Student: The target is the ribonuclease P protein component from Lewinellaceae: MSFKLHNGERLKSRKEIGRLFSRKSKSATSYPIRAVYGWAGEPRSEFPVQVTFVVPKRRFKRAVDRNRIKRLMREAYRLHKDELALPQVPGDGEQLAVLFMYTGKEEMDFSYLERKMVKVLKGIKG

The starting binder is a nanobody, numbered sequentially along its chain rather than by an antibody scheme: QVQLQESGGGLVQAGGSLRLSCTTSGFISDLSVMSWFRQAPGEEREFVGEIILVLDWTRYADSVKGRFTISRDNAKNTFYLQMNSLKTEDTAVYYCARGSLLSDGTPEYNYDPWGQGTQVTVSS

Where do they meet?

Tutor: On a surface mixing hydrophobic and positively charged side chains. The binder's CDR1 loop meets target Pro56, Arg58, Met101 and Thr103. CDR2 covers target Arg14, Ile17 and Phe21, while CDR3 reaches target Arg23, Lys24 and the strand residues Ser27, Arg34 and Val36. Every structure and binding effect discussed here is computed, not measured.

Student: What happens with leucine 55 to lysine and serine 103 to leucine in the binder?

Tutor: Leu55 in CDR2 rests on target Ile17 and Phe21, and Ser103 in CDR3 grazes target Ser27 and Arg34. The design ranks lower than the start, which remains the template, our best design so far. No reliable structure emerges, but lysine probably puts a charge against a hydrophobic patch.

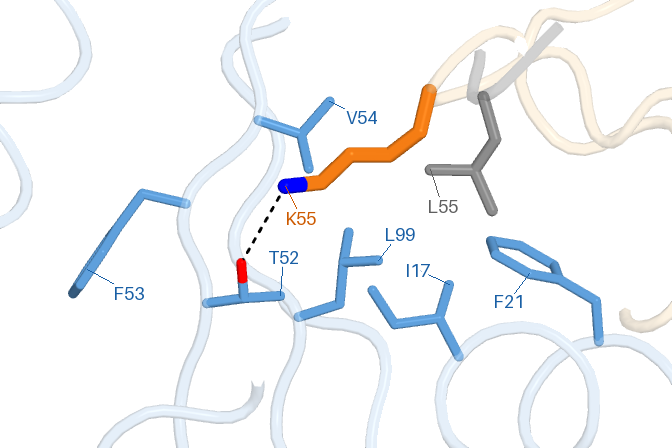
Leucine 55 to lysine near target Ile17 and Phe21, with the old side chain gray, the new one orange and target residues blue. Here and below, any dashes link polar atoms that lie close in one sampled model; some don't hold up in repeat predictions, and the text doesn't count them.

Student: And tryptophan 57 to tyrosine with proline 107 to glycine?

Tutor: Trp57 in CDR2 lies against target Arg14 and Ile17, and Pro107 in CDR3 against target Lys24. The predicted effect is negative, and the new contacts are uncertain. Tyrosine may cover less of the target's helix, or glycine may loosen CDR3.

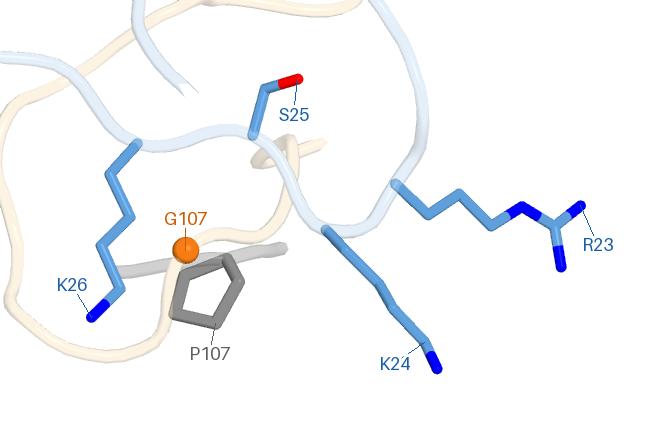
Proline 107 to glycine beside target Arg23 and Lys24.

Student: What about glycine 105 to threonine and tyrosine 109 to glutamate?

Tutor: In CDR3, Gly105 skims target Lys26 and Ser27, while Tyr109 leans on target Arg23. This is a poorer predicted binder, with no dependable placement. Glutamate complements arginine's charge, but perhaps cannot replace a ring's broad contact.

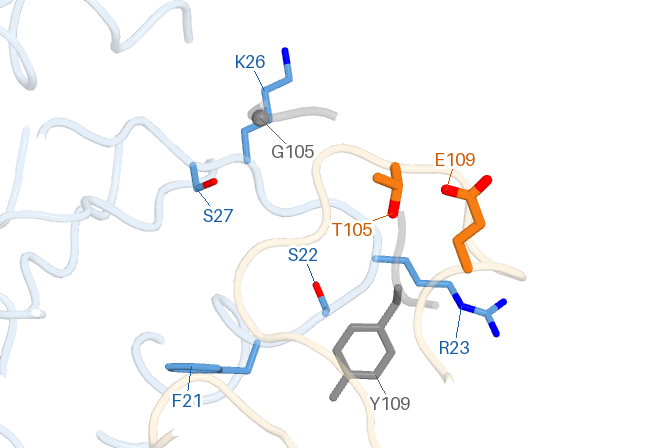
Tyrosine 109 to glutamate and glycine 105 to threonine, overlaid on the template's pose near target Arg23 and Ser27.

Student: Isoleucine 28 to tryptophan, with leucine 53 to tyrosine?

Tutor: Ile28 in CDR1 hydrogen-bonds through its backbone to target Arg58, and Leu53 in CDR2 has no consistent partner. The result is a predicted loss. Either larger ring might disturb its loop, but the model is too uncertain to tell.

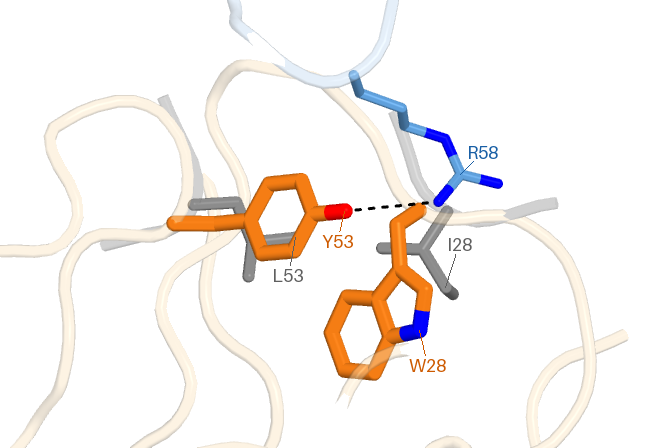
Isoleucine 28 to tryptophan and leucine 53 to tyrosine, with target Arg58.

Student: How about isoleucine 28 to tyrosine and glutamate 108 to leucine?

Tutor: Ile28 has that backbone bond, and Glu108 in CDR3 only brushes target Arg23. This design ranks higher and becomes the template. Tyr28 both hydrogen-bonds to target Arg58 and lies against it. Leu108 nestles among target Arg23, Ser25 and Val36, its backbone bonding to that of Arg23. Binder Leu101 also gains contact with target Arg34, and binder Asp104 with target Ser27. Leucine plausibly suits valine and the nonpolar stem of arginine, though either replacement could be responsible.

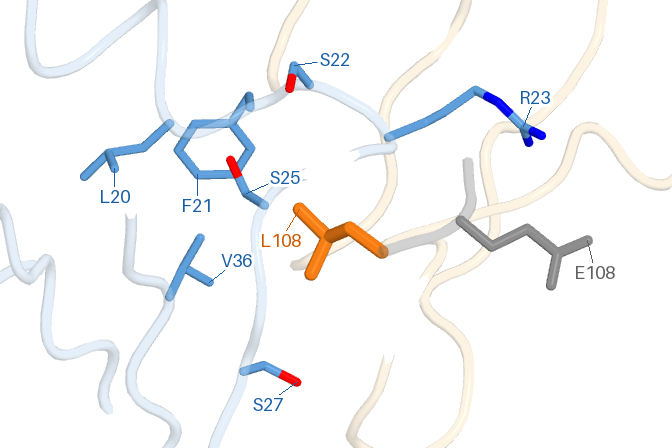
Glutamate 108 to leucine near target Arg23, Ser25 and Val36, with the old binder overlaid on the new pose.

Student: What do leucine 31 to glutamate and valine 54 to tryptophan do?

Tutor: Leu31 in CDR1 touches target Met101 and Thr103. Binder Val54 in CDR2 sits among the target's Phe21, Val54, Pro56 and Met101. The predicted loss is large, and no clear arrangement emerges. Charge at 31 or bulk at 54 could spoil this mostly nonpolar fit.

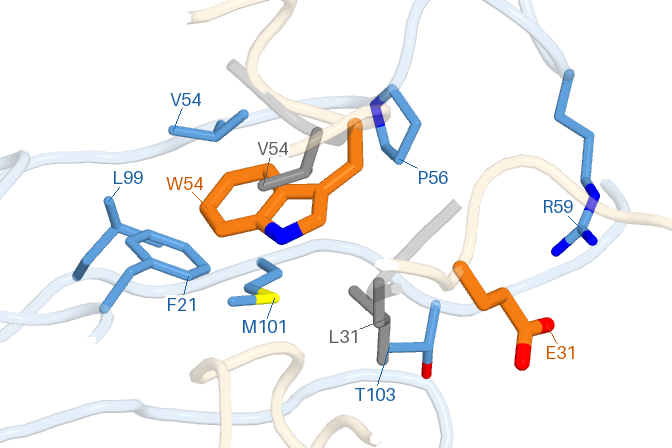
Valine 54 to tryptophan and leucine 31 to glutamate, overlaid on the template's pose near target Phe21, Pro56 and Met101.

Student: And leucine 108 to glutamate with tyrosine 109 to arginine?

Tutor: Leu108 contacts target Arg23, Ser25 and Val36. Tyr109 rests on target Ser22 and Arg23, with a backbone hydrogen bond to the latter. The design ranks far lower and cannot be placed reliably. It probably gives up leucine's packing while bringing a positive charge toward target Arg23.

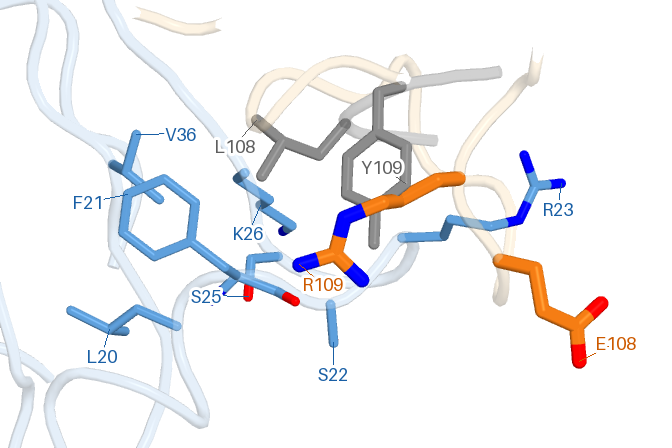
Leucine 108 to glutamate and tyrosine 109 to arginine, overlaid on the template's pose near target Arg23 and Val36.

Student: What of tyrosine 28 to lysine and serine 103 to threonine?

Tutor: Tyr28 lies against target Arg58 and bonds to it, while Ser103 hardly reaches target Arg34. The predicted effect is about neutral, so the template stays. Lys28 and Thr103 make backbone hydrogen bonds to those respective arginines, and other contacts come and go. The ring at 28 therefore looks dispensable, unless threonine offsets its loss.

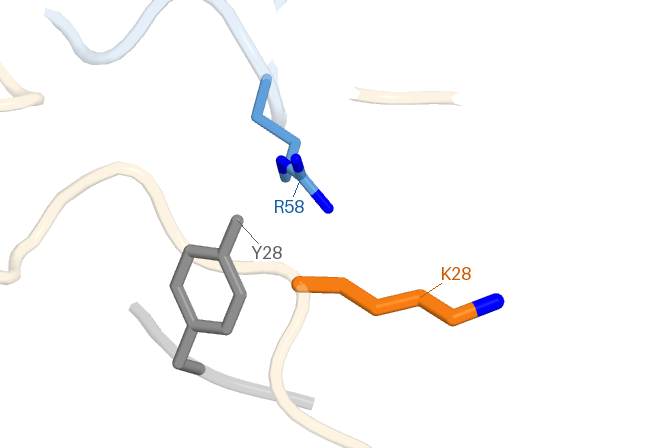
Tyrosine 28 to lysine beside target Arg58, with the old binder overlaid on the new pose.

Student: Suppose tryptophan 57 to tyrosine comes with proline 107 to valine?

Tutor: Trp57 covers target Arg14 and Ile17, and Pro107 now meets target Arg23. This is a much poorer predicted binder, without a trustworthy structure. Again, the smaller ring or the loss of proline's rigidity could be the cause.

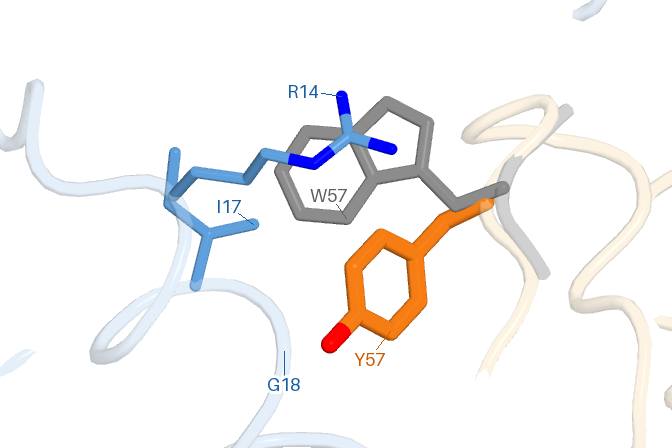
Tryptophan 57 to tyrosine, overlaid on the template's pose near target Arg14, Ile17 and Gly18.

Student: And valine 54 to leucine, tryptophan 57 to tyrosine and leucine 108 to glutamate together?

Tutor: Binder Val54 occupies the patch around target Phe21, Trp57 covers the target's helix, and Leu108 lies between target Arg23 and Val36. The predicted effect is strongly negative. The geometry is unresolved, but packing may suffer in both CDR2 and CDR3.

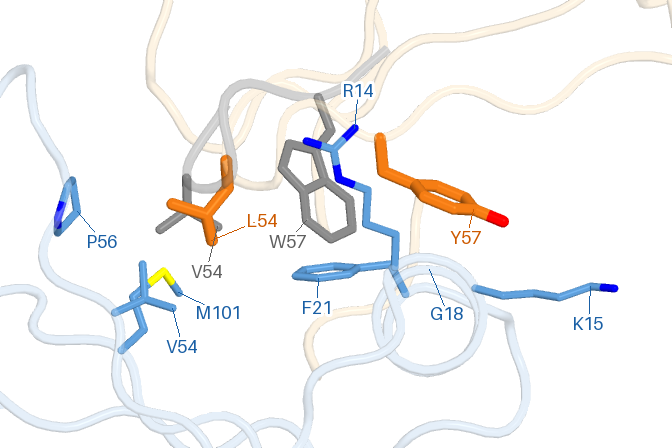
Valine 54 to leucine and tryptophan 57 to tyrosine near target Arg14, Phe21 and Pro56.

Student: What about glycine 105 to alanine and asparagine 110 to aspartate?

Tutor: Gly105 skims target Ser25, Lys26 and Ser27, and Asn110 in CDR3 hydrogen-bonds to target Arg23. A large predicted loss follows, with no settled pose. Aspartate might be expected to suit arginine, so the contacts do not explain this.

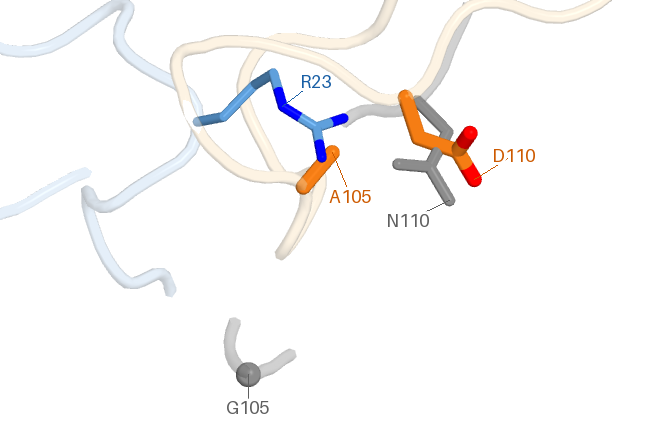
Glycine 105 to alanine and asparagine 110 to aspartate, overlaid on the template's pose with target Arg23.

Student: Proline 107 to arginine, with leucine 108 to glutamine?

Tutor: Both old residues press against target Arg23, and Leu108 also reaches target Ser25 and Val36. The design ranks much lower. Its contacts are unclear, but arginine may be repelled by this positive loop, and glutamine is polar where leucine offers a hydrophobic surface.

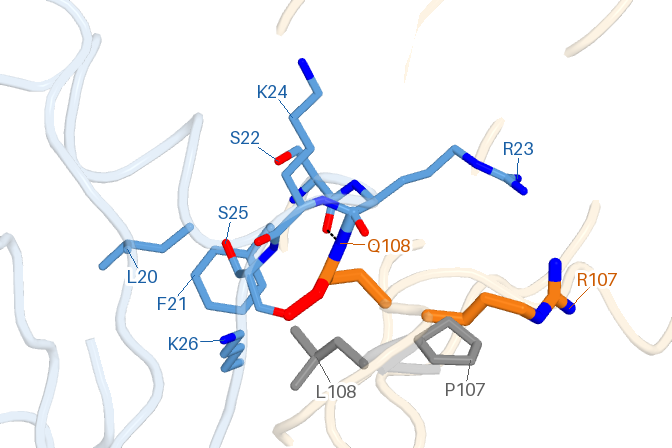
Leucine 108 to glutamine and proline 107 to arginine near target Arg23, Lys24 and Ser25.

Student: How do tyrosine 28 to tryptophan, tryptophan 57 to glutamate and tyrosine 109 to leucine fare?

Tutor: Each old ring lies against a target arginine: Arg58, Arg14 and Arg23, respectively. They give a far poorer predicted binder, whose position is uncertain. Losing the rings at 57 and 109 is a plausible reason, though no replacement is isolated.

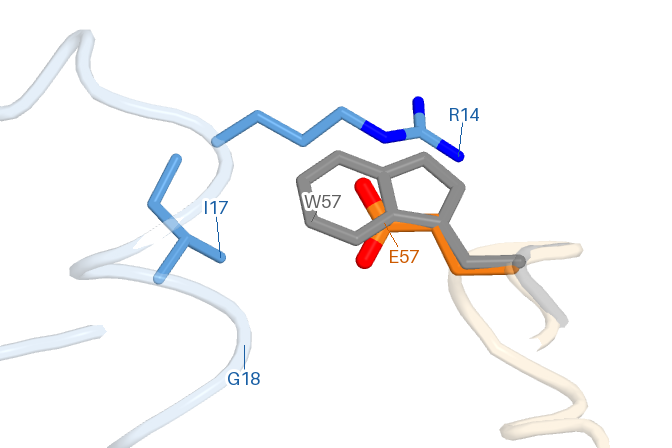
Tryptophan 57 to glutamate, overlaid on the template's pose near target Arg14 and Ile17.

Student: And glycine 105 to tyrosine with proline 107 to tryptophan?

Tutor: Gly105 still skims target Ser25 through Ser27, and Pro107 rests on target Arg23. The predicted effect is positive, making this the template. Trp107 lies against target Lys24 and bonds through its backbone to target Arg34, which Tyr105 only grazes. Binder Asp30, Leu31 and Leu101 gain contacts with target Lys57, Pro56 and Phe21, respectively, while some contacts with target Ile17 and Arg34 disappear. The benefit may come from the whole interface settling differently.

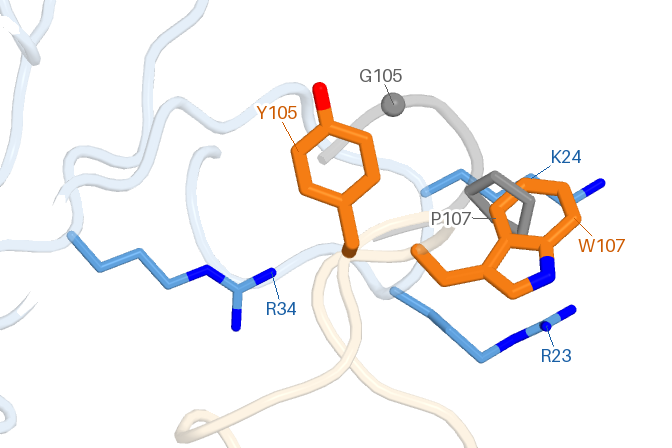
Proline 107 to tryptophan and glycine 105 to tyrosine near target Arg23, Lys24 and Arg34.

Student: What about leucine 55 to isoleucine, aspartate 104 to proline and tryptophan 107 to proline?

Tutor: Leu55 now touches only target Phe21, Asp104 in CDR3 brushes target Arg34, and Trp107 has the contacts just described. This brings a predicted gain, and all three enter the template. Ile55 reaches both target Ile17 and Phe21, and its backbone, like that of binder Asp56, bonds to target Arg14. Pro104 meets target Thr29, Pro107 returns to target Arg23, and binder Phe27 gains target Arg58 and Arg59. Binder Trp57 loses target Ile17, and Leu108 loses target Ser25. Isoleucine's branching may fit the patch better, and the prolines may steady CDR3, but their shares cannot be separated.

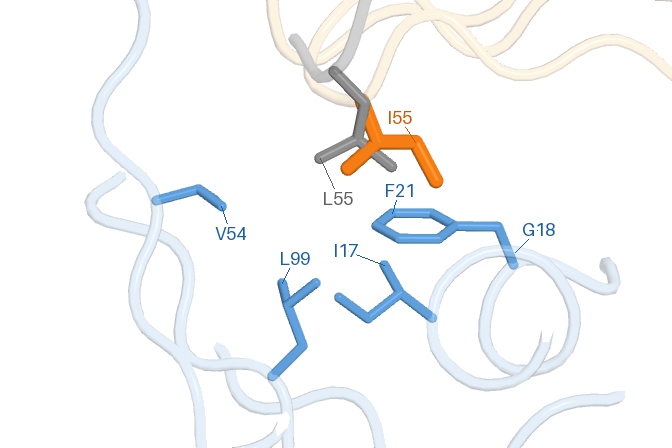
Leucine 55 to isoleucine near target Ile17, Gly18 and Phe21.

Student: And glutamate 50 to phenylalanine with leucine 108 to valine?

Tutor: Glu50 in CDR2 has no lasting target contact. Leu108 touches target Phe21, Arg23 and Val36, with backbone bonds to target Arg23 and Arg34. The design ranks far lower and lacks a convincing pose. Valine may be too short, or phenylalanine may disturb the binder itself.

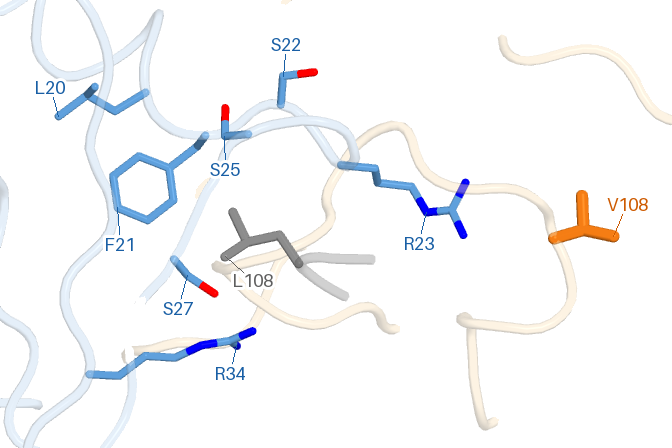
Leucine 108 to valine, overlaid on the template's pose near target Phe21, Arg23 and Arg34.

Student: What happens with leucine 31 to phenylalanine and tryptophan 57 to serine?

Tutor: Leu31 sits on target Pro56, Met101 and Thr103, and Trp57 on target Arg14, Lys15 and Gly18. There is a large predicted loss. Phe31 keeps leucine's partners, but Ser57 makes no stable contact, and binder Phe27 loses target Arg58 and Arg59. Uncovering the helix seems the likelier cause, although the bulkier Phe31 may contribute.

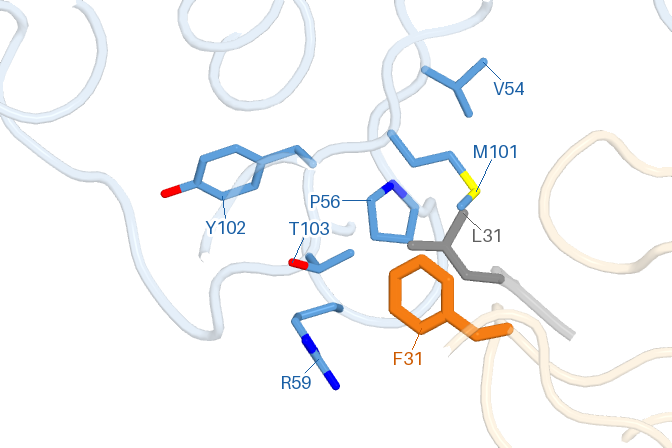
Leucine 31 to phenylalanine near target Pro56, Met101 and Thr103.

Student: Which design ranks highest overall?

Tutor: The current template, a far better predicted binder than the start, with a confidently modelled interface. It carries Tyr28, Ile55, Pro104, Tyr105 and Leu108: QVQLQESGGGLVQAGGSLRLSCTTSGFYSDLSVMSWFRQAPGEEREFVGEIILVIDWTRYADSVKGRFTISRDNAKNTFYLQMNSLKTEDTAVYYCARGSLLSPYTPLYNYDPWGQGTQVTVSS

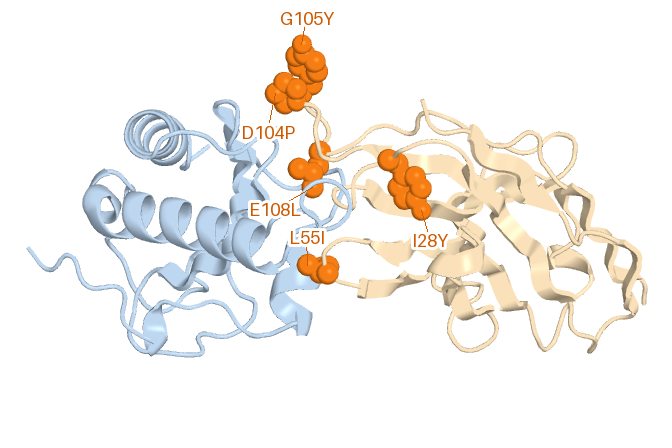
The whole final complex, with the target pale blue, the binder pale orange and side chains that differ from the start as orange spheres.

Student: So what does this target want from a binder?

Tutor: The predictions favor medium-sized hydrophobic side chains at binder positions 31, 52, 54 and 55, over the surface formed by target Ile17, Phe21, Val54, Pro56 and Met101. They favor tryptophan at 57 against the helix, and leucine at 108 between target Phe21, Arg23 and Val36. Binder Pro107, Tyr109 and Asn110 gather around target Arg23, while the CDR3 backbone bonds to target Arg34 and binder Arg59 to the backbone of target Gly18 and Phe21. Position 28 appears to accept tyrosine or lysine.

They disfavor designs that shrink Trp57, enlarge binder Val54, or put charge at 31, 55, 108 or 109, though replacements always come in groups, so each preference is an inference. Despite the site's many arginines, every design that adds an acidic residue ranks lower. The predictions favor meeting those arginines with close packing and backbone hydrogen bonds.